The target is the TA system toxin CbtA family protein from Serratia fonticola.

Target sequence: METSRITHYQRLASVLLLQHYGLSLNDTDLADETVVAGLLANGTTVQEAINPLVEKFHCKRIGASADRPSPYLTEQDVLLAAAVLDSQEQ

Starting antibody Fv, heavy then light variable domain: VH: EVQLQESGPGLVKPSQSLSLTCTVTGYSITSDGEWNWLRQLPGNKLEWMGYINSKGSTLYNPSLKRRISITRDTSKNQFFLQLNSVTTEDTATYYCARSVSDKGDALDYWGQGTSVTVSS VL: DIQMTQTTSSLSASLGDRVTISCRASQDVYKFLNWYQQKPDGTVKLLIYYADKLESGVPSRFSGSGSGTDYSLTISNLDQDDIATYFCQQSYFYPVTFGGGTKLEIK

Here is the predicted structure of the unmutated complex.
Amino acid sequence: METSRITHYQRLASVLLLQHYGLSLNDTDLADETVVAGLLANGTTVQEAINPLVEKFHCKRIGASADRPSPYLTEQDVLLAAAVLDSQEQ
Amino acid sequence: EVQLQESGPGLVKPSQSLSLTCTVTGYSITSDGEWNWLRQLPGNKLEWMGYINSKGSTLYNPSLKRRISITRDTSKNQFFLQLNSVTTEDTATYYCARSVSDKGDALDYWGQGTSVTVSS
Amino acid sequence: DIQMTQTTSSLSASLGDRVTISCRASQDVYKFLNWYQQKPDGTVKLLIYYADKLESGVPSRFSGSGSGTDYSLTISNLDQDDIATYFCQQSYFYPVTFGGGTKLEIK
């Protein structure tokens, strides 16, 4: 299995975008490996890469409620998405 | 088998430049991989300095960015470290190493290391 | 930068023992966590990559585990050849960073 950091970053972003916003990786510049390489070089987490896009484009979060009105990704969202990827790497 | 070997002067005076060579055998530095420089400072402090990849692009540790240059000579299958304006804090053992994406970007082959002292 | 912490700087054990060396990352490194052996002469060898994958030619008495921020290296059936310093290293974010090392001595 390919285990590059760039591919992993993209898979994590893809899960988060689809699950929480109904977006694909290709709807964003995160599909571009050169962009992702730059983010990794700067130590930018997937959360830090996606949340500015959510703000700029006023993305609505799937499953928003009174208990969770924020449209932004949290650390727990990323943790759960990473666990999903870990279960798929068997 | 891939082998890496560091070479260069073991003593450099403060404010001068440190120049090291890594000679690679058994694998072309243009085929694949990242060709890294690392150093071990006193107290077991391993520090990644930067790389030059198979396409000739470089990436440097921000802590060294204005002082470091990594270059290569593909005809000799060598890559080079230049660290400018050295101080005694640059005294370390210097290593070159390869990293590859199919091993989680781990450093799978290392040179034996070369000791460099910065002293008056 | 991602800080890698090995709280045990030195460890003394007997031949045949099993030891576990811990490593903690300051944030999730998604199993991009590697283990290296540095012999007393300064030579360095990859042991484990991607948290739990054994590098070719490394004895199976070495194993790695962990995820998220917490990782460990286990050395079973300690041998005289295992006298070394062991480093963890994350390879996900640049700059790639190392733990402070754990020196293993055999009594």

Nobody measured binding here; every structure and every effect described below is the output of a structure prediction model.

## Variant 1: HC L59I with LC V96L

The first variant changed L59 to I in CDR-H2 of the heavy chain (HC) and V96 to L in CDR-L3 of the light chain (LC), numbering each chain sequentially. The pair is computed to be favorable, and it replaced the starting design as the template. The contacts do not readily explain this. HC L59 had packed on target A41, and I59 made no lasting contact; LC residue 96 only grazed target R5 before and after. Elsewhere, HC S101 gained packing on target E2, while LC F93 lost its packing on target G43.

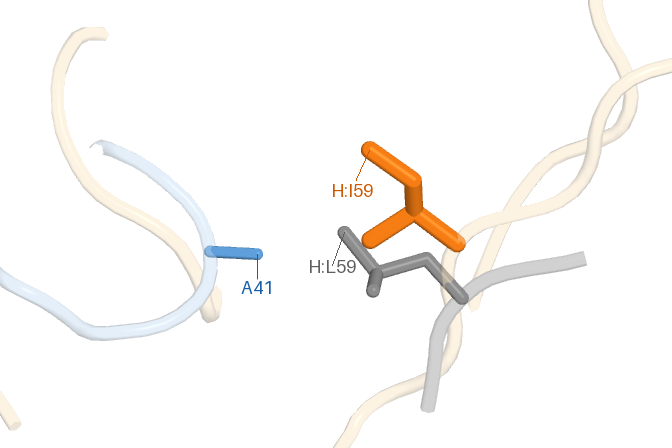
Close-up of HC L59I near target A41, with the old side chain in gray, the new one in orange and the target in blue. Here and below, any dashes link polar atoms that lie close in one sampled model; the discussion ignores those that don't recur across predictions.

## Variant 2: LC Y92R with LC L96P

Both changes fell in CDR-L3. The variant was far inferior by the score, so the template stayed. In the template, LC Y92 packed on target R5, H8, Y9 and L40, and its side chain hydrogen-bonded to H8 and to the backbone of Y9. The model could not place the variant reliably, so its new contacts cannot be read. Arginine probably suits this site poorly because it gives up the aromatic ring and brings positive charge close to target R5. L96P may have contributed too.

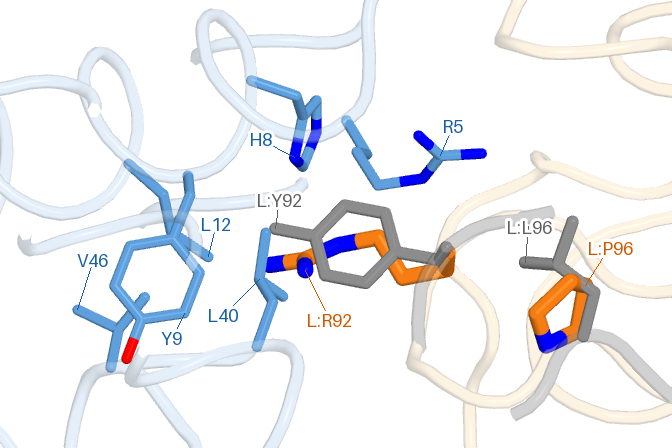
LC Y92R and L96P, laid onto the earlier design's pose, with target R5, H8, Y9, L12, L40 and V46.

## Variant 3: HC D105E with LC F32L

This variant lengthened an acid in CDR-H3 and replaced an aromatic residue in CDR-L1. It is computed to be strongly unfavorable, and the template was kept. HC D105 had formed a salt bridge with target R5, hydrogen-bonded to that residue's backbone, and packed on S4 and R5. LC F32 had packed on T3, S4, R5 and H8. No dependable arrangement emerged for E105 or L32. Glutamate keeps the charge, so its extra length may be what fits badly, but losing the ring at LC 32 could matter as much.

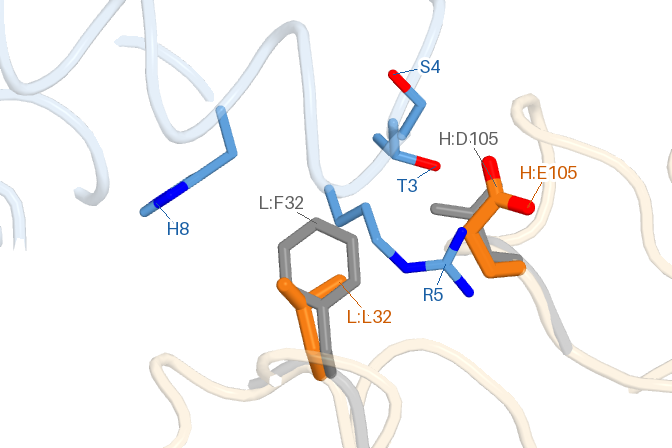
HC D105E and LC F32L, laid onto the earlier design's pose, with target T3, S4, R5 and H8.

## Variant 4: HC S101A with LC Y94L

Here a CDR-H3 serine lost its hydroxyl and a CDR-L3 tyrosine became leucine. By the score the variant was level with the template, which was retained. HC A101 gave up the hydrogen bond to target E2 and the packing on E2 and S4, yet kept backbone hydrogen bonds to T3 and S4. LC Y94 had hydrogen-bonded to R5 and packed on R5, L40 and A41; L94 still packed on A41 and gained a backbone pairing with L40. The greasy leucine probably offset some of the lost polar contact.

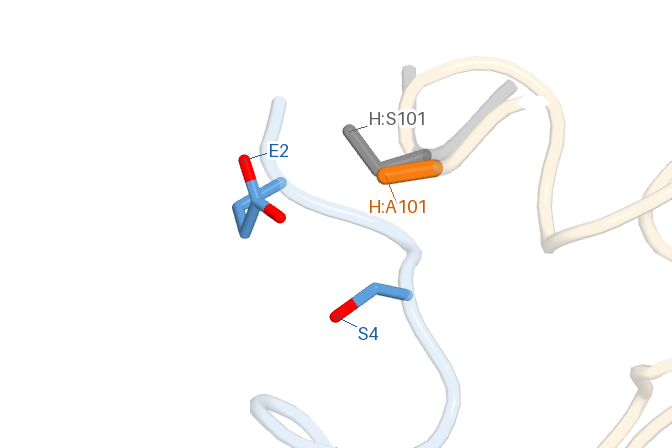
Close-up of HC S101A with target E2 and S4.

## Variant 5: HC K103L with LC Y94D

The next variant removed a CDR-H3 lysine and put an acid at LC 94. It was inferior by the score, and the template carried on. HC K103 had scarcely met target T3, and L103 made no steady contact. LC D94 did gain a salt bridge with target R5, but it lost tyrosine's packing on R5, L40 and A41, and HC E34 lost its own salt bridge with R5. The new acid may simply have taken over a charge partner that was already satisfied, at the cost of hydrophobic contact.

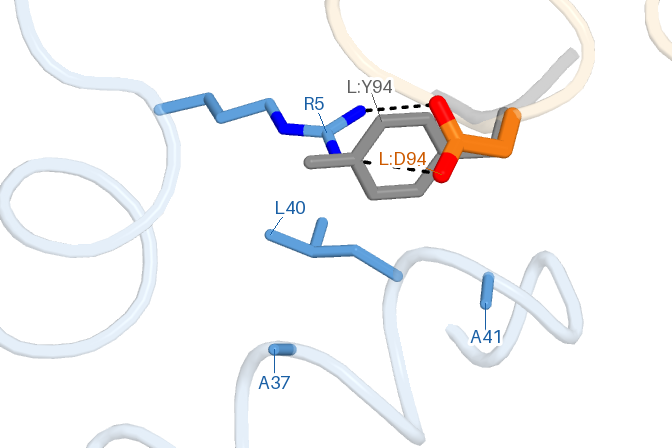
Close-up of LC Y94D with target R5, A37, L40 and A41.

## Variant 6: HC S57T with LC Y94L

LC Y94L returned, this time beside a small CDR-H2 change. The score barely separated this variant from the template, which remained in place. HC residue 57 had no steady target contact as either serine or threonine. LC L94 again exchanged the R5 hydrogen bond for packing on A41 and a backbone pairing with L40. HC S101 lost its packing on E2 and its backbone hydrogen bonds to T3, with no visible penalty in the score. Leucine's hydrophobic character plausibly suits A41, as before.

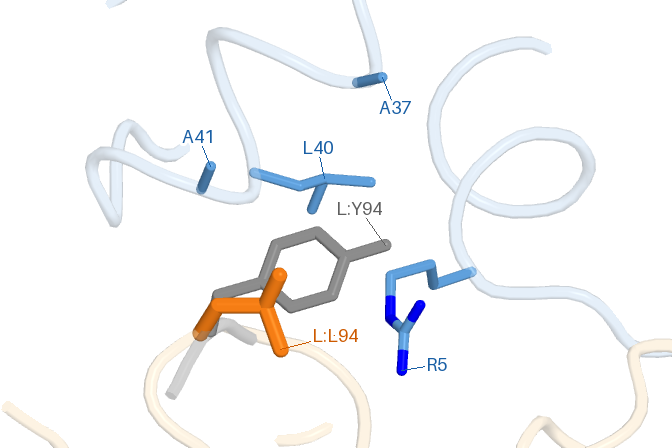
Close-up of LC Y94L with target R5, A37, L40 and A41.

## Variant 7: HC E34G with HC D105N

Two heavy-chain acids were neutralized together, one in CDR-H1 and one in CDR-H3. The result is computed to be heavily unfavorable, leaving the template unchanged. HC E34 and D105 had each formed a salt bridge with target R5, and D105 also hydrogen-bonded to the R5 backbone. The model gave no trustworthy position for the replacements. Neither glycine nor asparagine carries a charge, so R5 probably lost its main electrostatic partners. Which loss weighed more cannot be told.

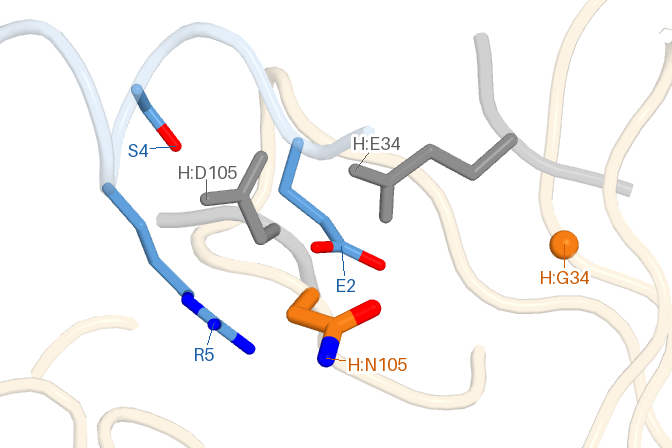
Close-up of HC D105N and E34G with target E2, S4 and R5.

## Variant 8: LC S91K with LC Y92V

Two neighbors in CDR-L3 changed, one to a long basic residue and one to a small aliphatic. By the score this variant was much inferior, and the template stood. LC S91 had given a backbone hydrogen bond to target R5, while Y92 had covered R5, H8, Y9 and L40. The predicted placement was too uncertain to show what replaced those contacts. Valine has neither a ring nor a hydroxyl, and lysine adds positive charge near R5; either could account for the drop.

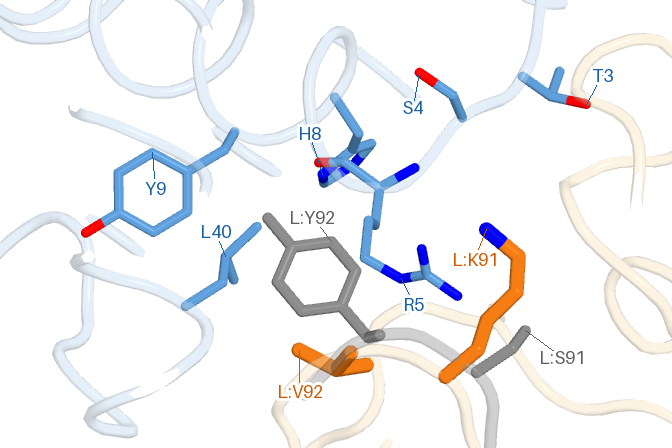
LC Y92V and S91K, laid onto the earlier design's pose, with target T3, S4, R5, H8, Y9 and L40.

## Variant 9: HC D102Y with LC Y92S

This variant placed a tyrosine in CDR-H3 and a serine at LC 92. It too is computed to be very unfavorable, so the template did not change. HC D102 had made only marginal contact with target T3, whereas LC Y92 had been among the most connected residues in the interface. The model was again unsure of the pose. Serine keeps a hydroxyl but is far too small to replace the ring, a likely reason for the fall, although a bulky Y102 might also have interfered.

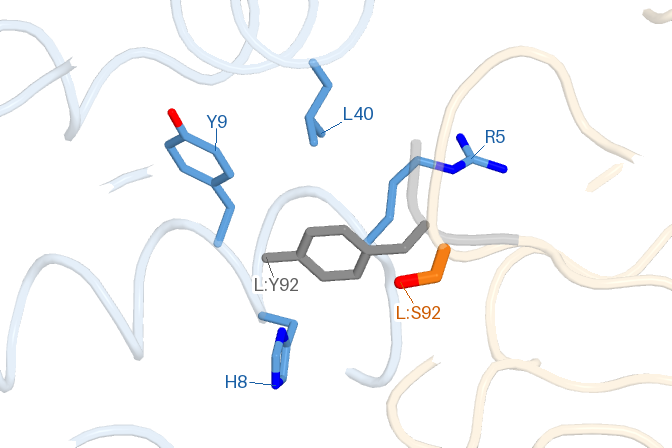
Close-up of LC Y92S with target R5, H8, Y9 and L40.

## Variant 10: HC S101Q with LC Y94W

Both positions had been altered before, and now each received a larger side chain. The variant scored much the same as the template, which was kept. HC Q101 packed on target T3 and S4 and kept a backbone hydrogen bond to S4, but contact with E2 disappeared. LC W94 lost tyrosine's hydrogen bond to R5 and packed on R5, A37, L40 and A41. The wider aromatic surface probably compensated for polar contacts lost elsewhere, including HC G104's backbone hydrogen bonds to T3.

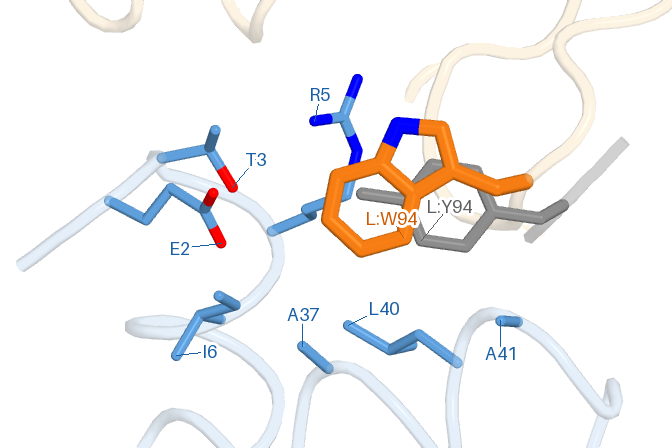
Close-up of LC Y94W with target E2, T3, R5, I6, A37, L40 and A41.

## Variant 11: HC G104E with LC F93Y

A CDR-H3 glycine gained an acidic side chain, and a CDR-L3 phenylalanine gained a hydroxyl. The variant was superior by the score and became the new template, carrying both changes forward. HC G104 had used its backbone to hydrogen-bond to target T3; E104 hydrogen-bonded to S4 instead. LC Y93 kept the packing on L40 and added G43. HC D105 also gained a hydrogen bond to the S4 backbone. The polar side chain at HC 104 probably suits S4, though the two changes were not tested apart.

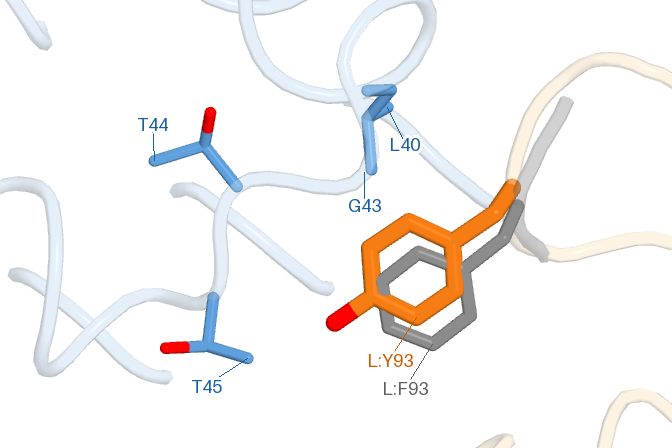
Close-up of LC F93Y with target L40, G43, T44 and T45.

## Variant 12: LC D52S with LC Y94L

An acid in CDR-L2 became serine, and LC Y94L appeared once more. Measured against the new template, the combination is computed to be favorable; both changes were adopted. LC residue 52 touched nothing on the target before or after. L94 lost the hydrogen bond to R5 but kept its packing on A41 and the backbone pairing with L40. LC K31 gained a salt bridge with target E89. Removing the negative charge of D52 may have helped a light chain that faces acidic target residues, but that remains a guess.

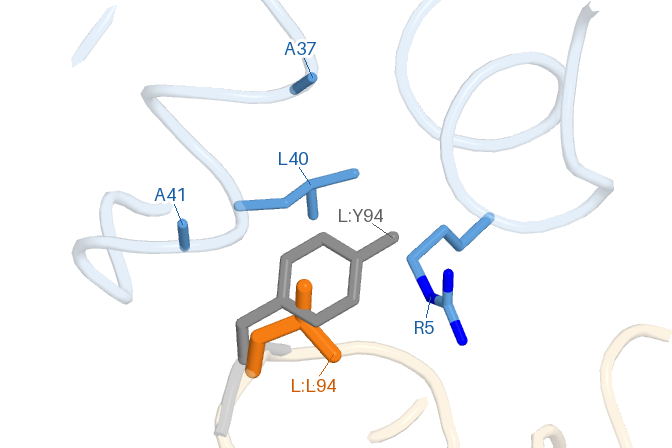
Close-up of LC Y94L with target R5, A37, L40 and A41.

## Variant 13: LC Y92R with LC Y93E

Adjacent CDR-L3 tyrosines were replaced by opposite charges. The variant was far inferior by the score, and the template held. LC Y92 had packed on target R5, H8, Y9 and L40 and hydrogen-bonded to H8; Y93 had packed on L40 and G43. No credible pose was returned. Exchanging two aromatic rings for charged chains probably removed much of the hydrophobic contact, and R92 would again sit near the like-charged R5.

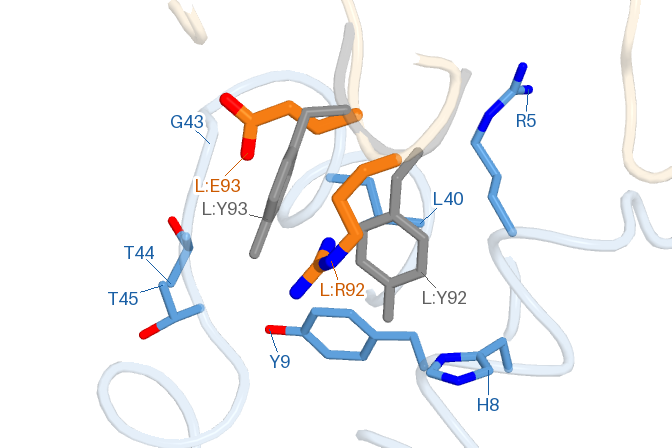
LC Y92R and Y93E, laid onto the earlier design's pose, with target R5, H8, Y9, L40, G43, T44 and T45.

## Variant 14: HC Y51K with HC S101G

A CDR-H2 tyrosine became lysine, and the CDR-H3 serine was cut back to glycine. This is computed to be strongly unfavorable, and the template survived. HC Y51 had only skimmed target R5, but K51 put a like charge close to it. HC G101 lost the packing on T3 and the backbone hydrogen bond to S4. HC E34 also lost its salt bridge with R5. Charge repulsion is a reasonable explanation, but the glycine may have played a part.

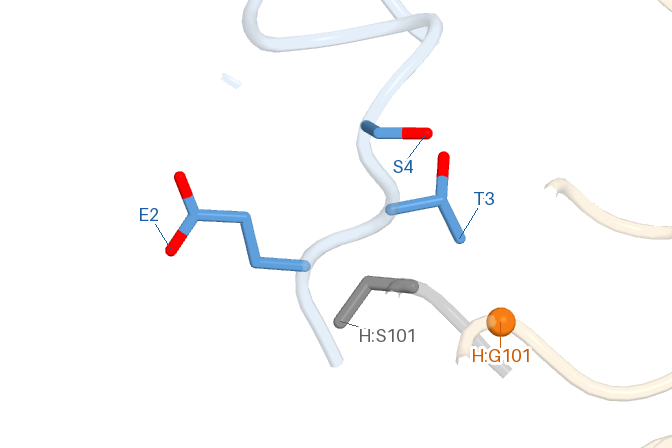
Close-up of HC S101G with target E2, T3 and S4.

## Variant 15: HC D105F with LC Y93V

The last variant put an aromatic residue at HC 105 and a small aliphatic at LC 93. By the score it was drastically inferior to the template. HC D105 had formed the salt bridge with target R5, hydrogen-bonded to the backbones of S4 and R5, and packed on T3, S4 and R5; LC Y93 had packed on L40 and G43. The new side chains could not be positioned with confidence. Phenylalanine cannot replace the aspartate's charge, the likeliest reason, with the smaller V93 a possible contributor.

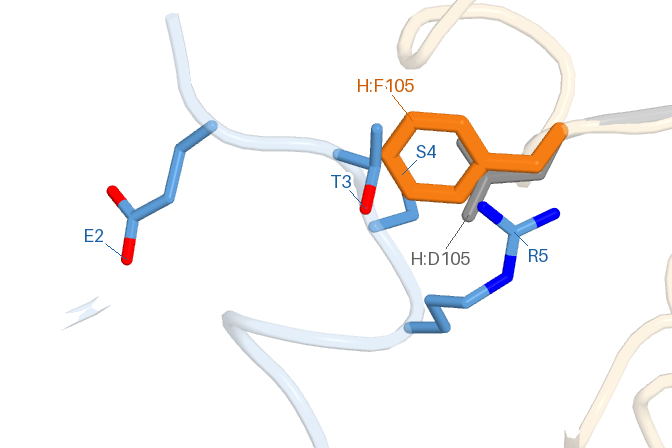
HC D105F and LC Y93V site, showing HC D105F laid onto the earlier design's pose with target E2, T3, S4 and R5.

## The final design and what this target wants

The twelfth variant remained the best, and is computed to be far superior to the starting design. It carries HC L59I and G104E, and LC D52S, F93Y, Y94L and V96L.

Final design, heavy then light variable domain: VH: EVQLQESGPGLVKPSQSLSLTCTVTGYSITSDGEWNWLRQLPGNKLEWMGYINSKGSTIYNPSLKRRISITRDTSKNQFFLQLNSVTTEDTATYYCARSVSDKEDALDYWGQGTSVTVSS VL: DIQMTQTTSSLSASLGDRVTISCRASQDVYKFLNWYQQKPDGTVKLLIYYASKLESGVPSRFSGSGSGTDYSLTISNLDQDDIATYFCQQSYYLPLTFGGGTKLEIK

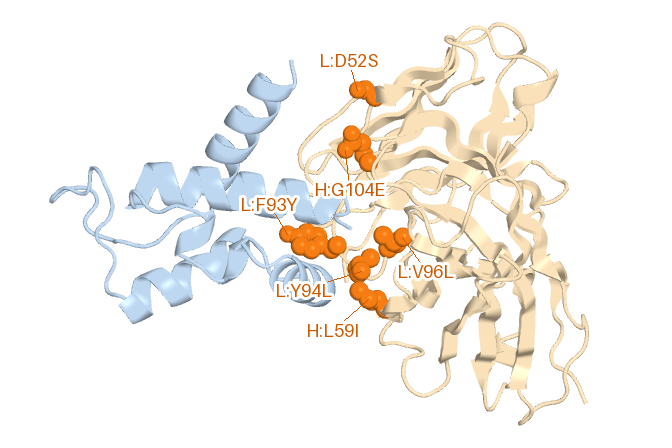
The whole final complex, with the target in pale blue, the binder in pale orange and the side chains that differ from the start as orange spheres.

The predictions favor a binder that meets target R5 with acids from the heavy chain. Aspartate at HC 105 is the clearest case: glutamate, asparagine and phenylalanine all came with large losses, though always beside another change. HC E34 supports it. LC 92 favors tyrosine, whose ring covers R5, H8, Y9 and L40; arginine, valine and serine all accompanied steep drops. LC F32 also appears to want its ring, on thinner evidence.

LC 94 is more forgiving. Leucine and tryptophan held level or better in their pairings, while aspartate came with a loss despite its salt bridge, so hydrophobic contact with A41 seems the safer choice. Tyrosine at LC 93 and glutamate at HC 104 arrived together in a favorable variant, so their separate worth is unknown. HC 101 accepted alanine and glutamine, but glycine there was tested only beside the suspect Y51K. On the opposite edge, LC K31 pairs with acidic D86 and E89, where a basic residue makes sense.

What to avoid, on these predictions, is added positive charge near R5, the loss of the ring at LC 92, and any substitute tried so far for the aspartate at HC 105.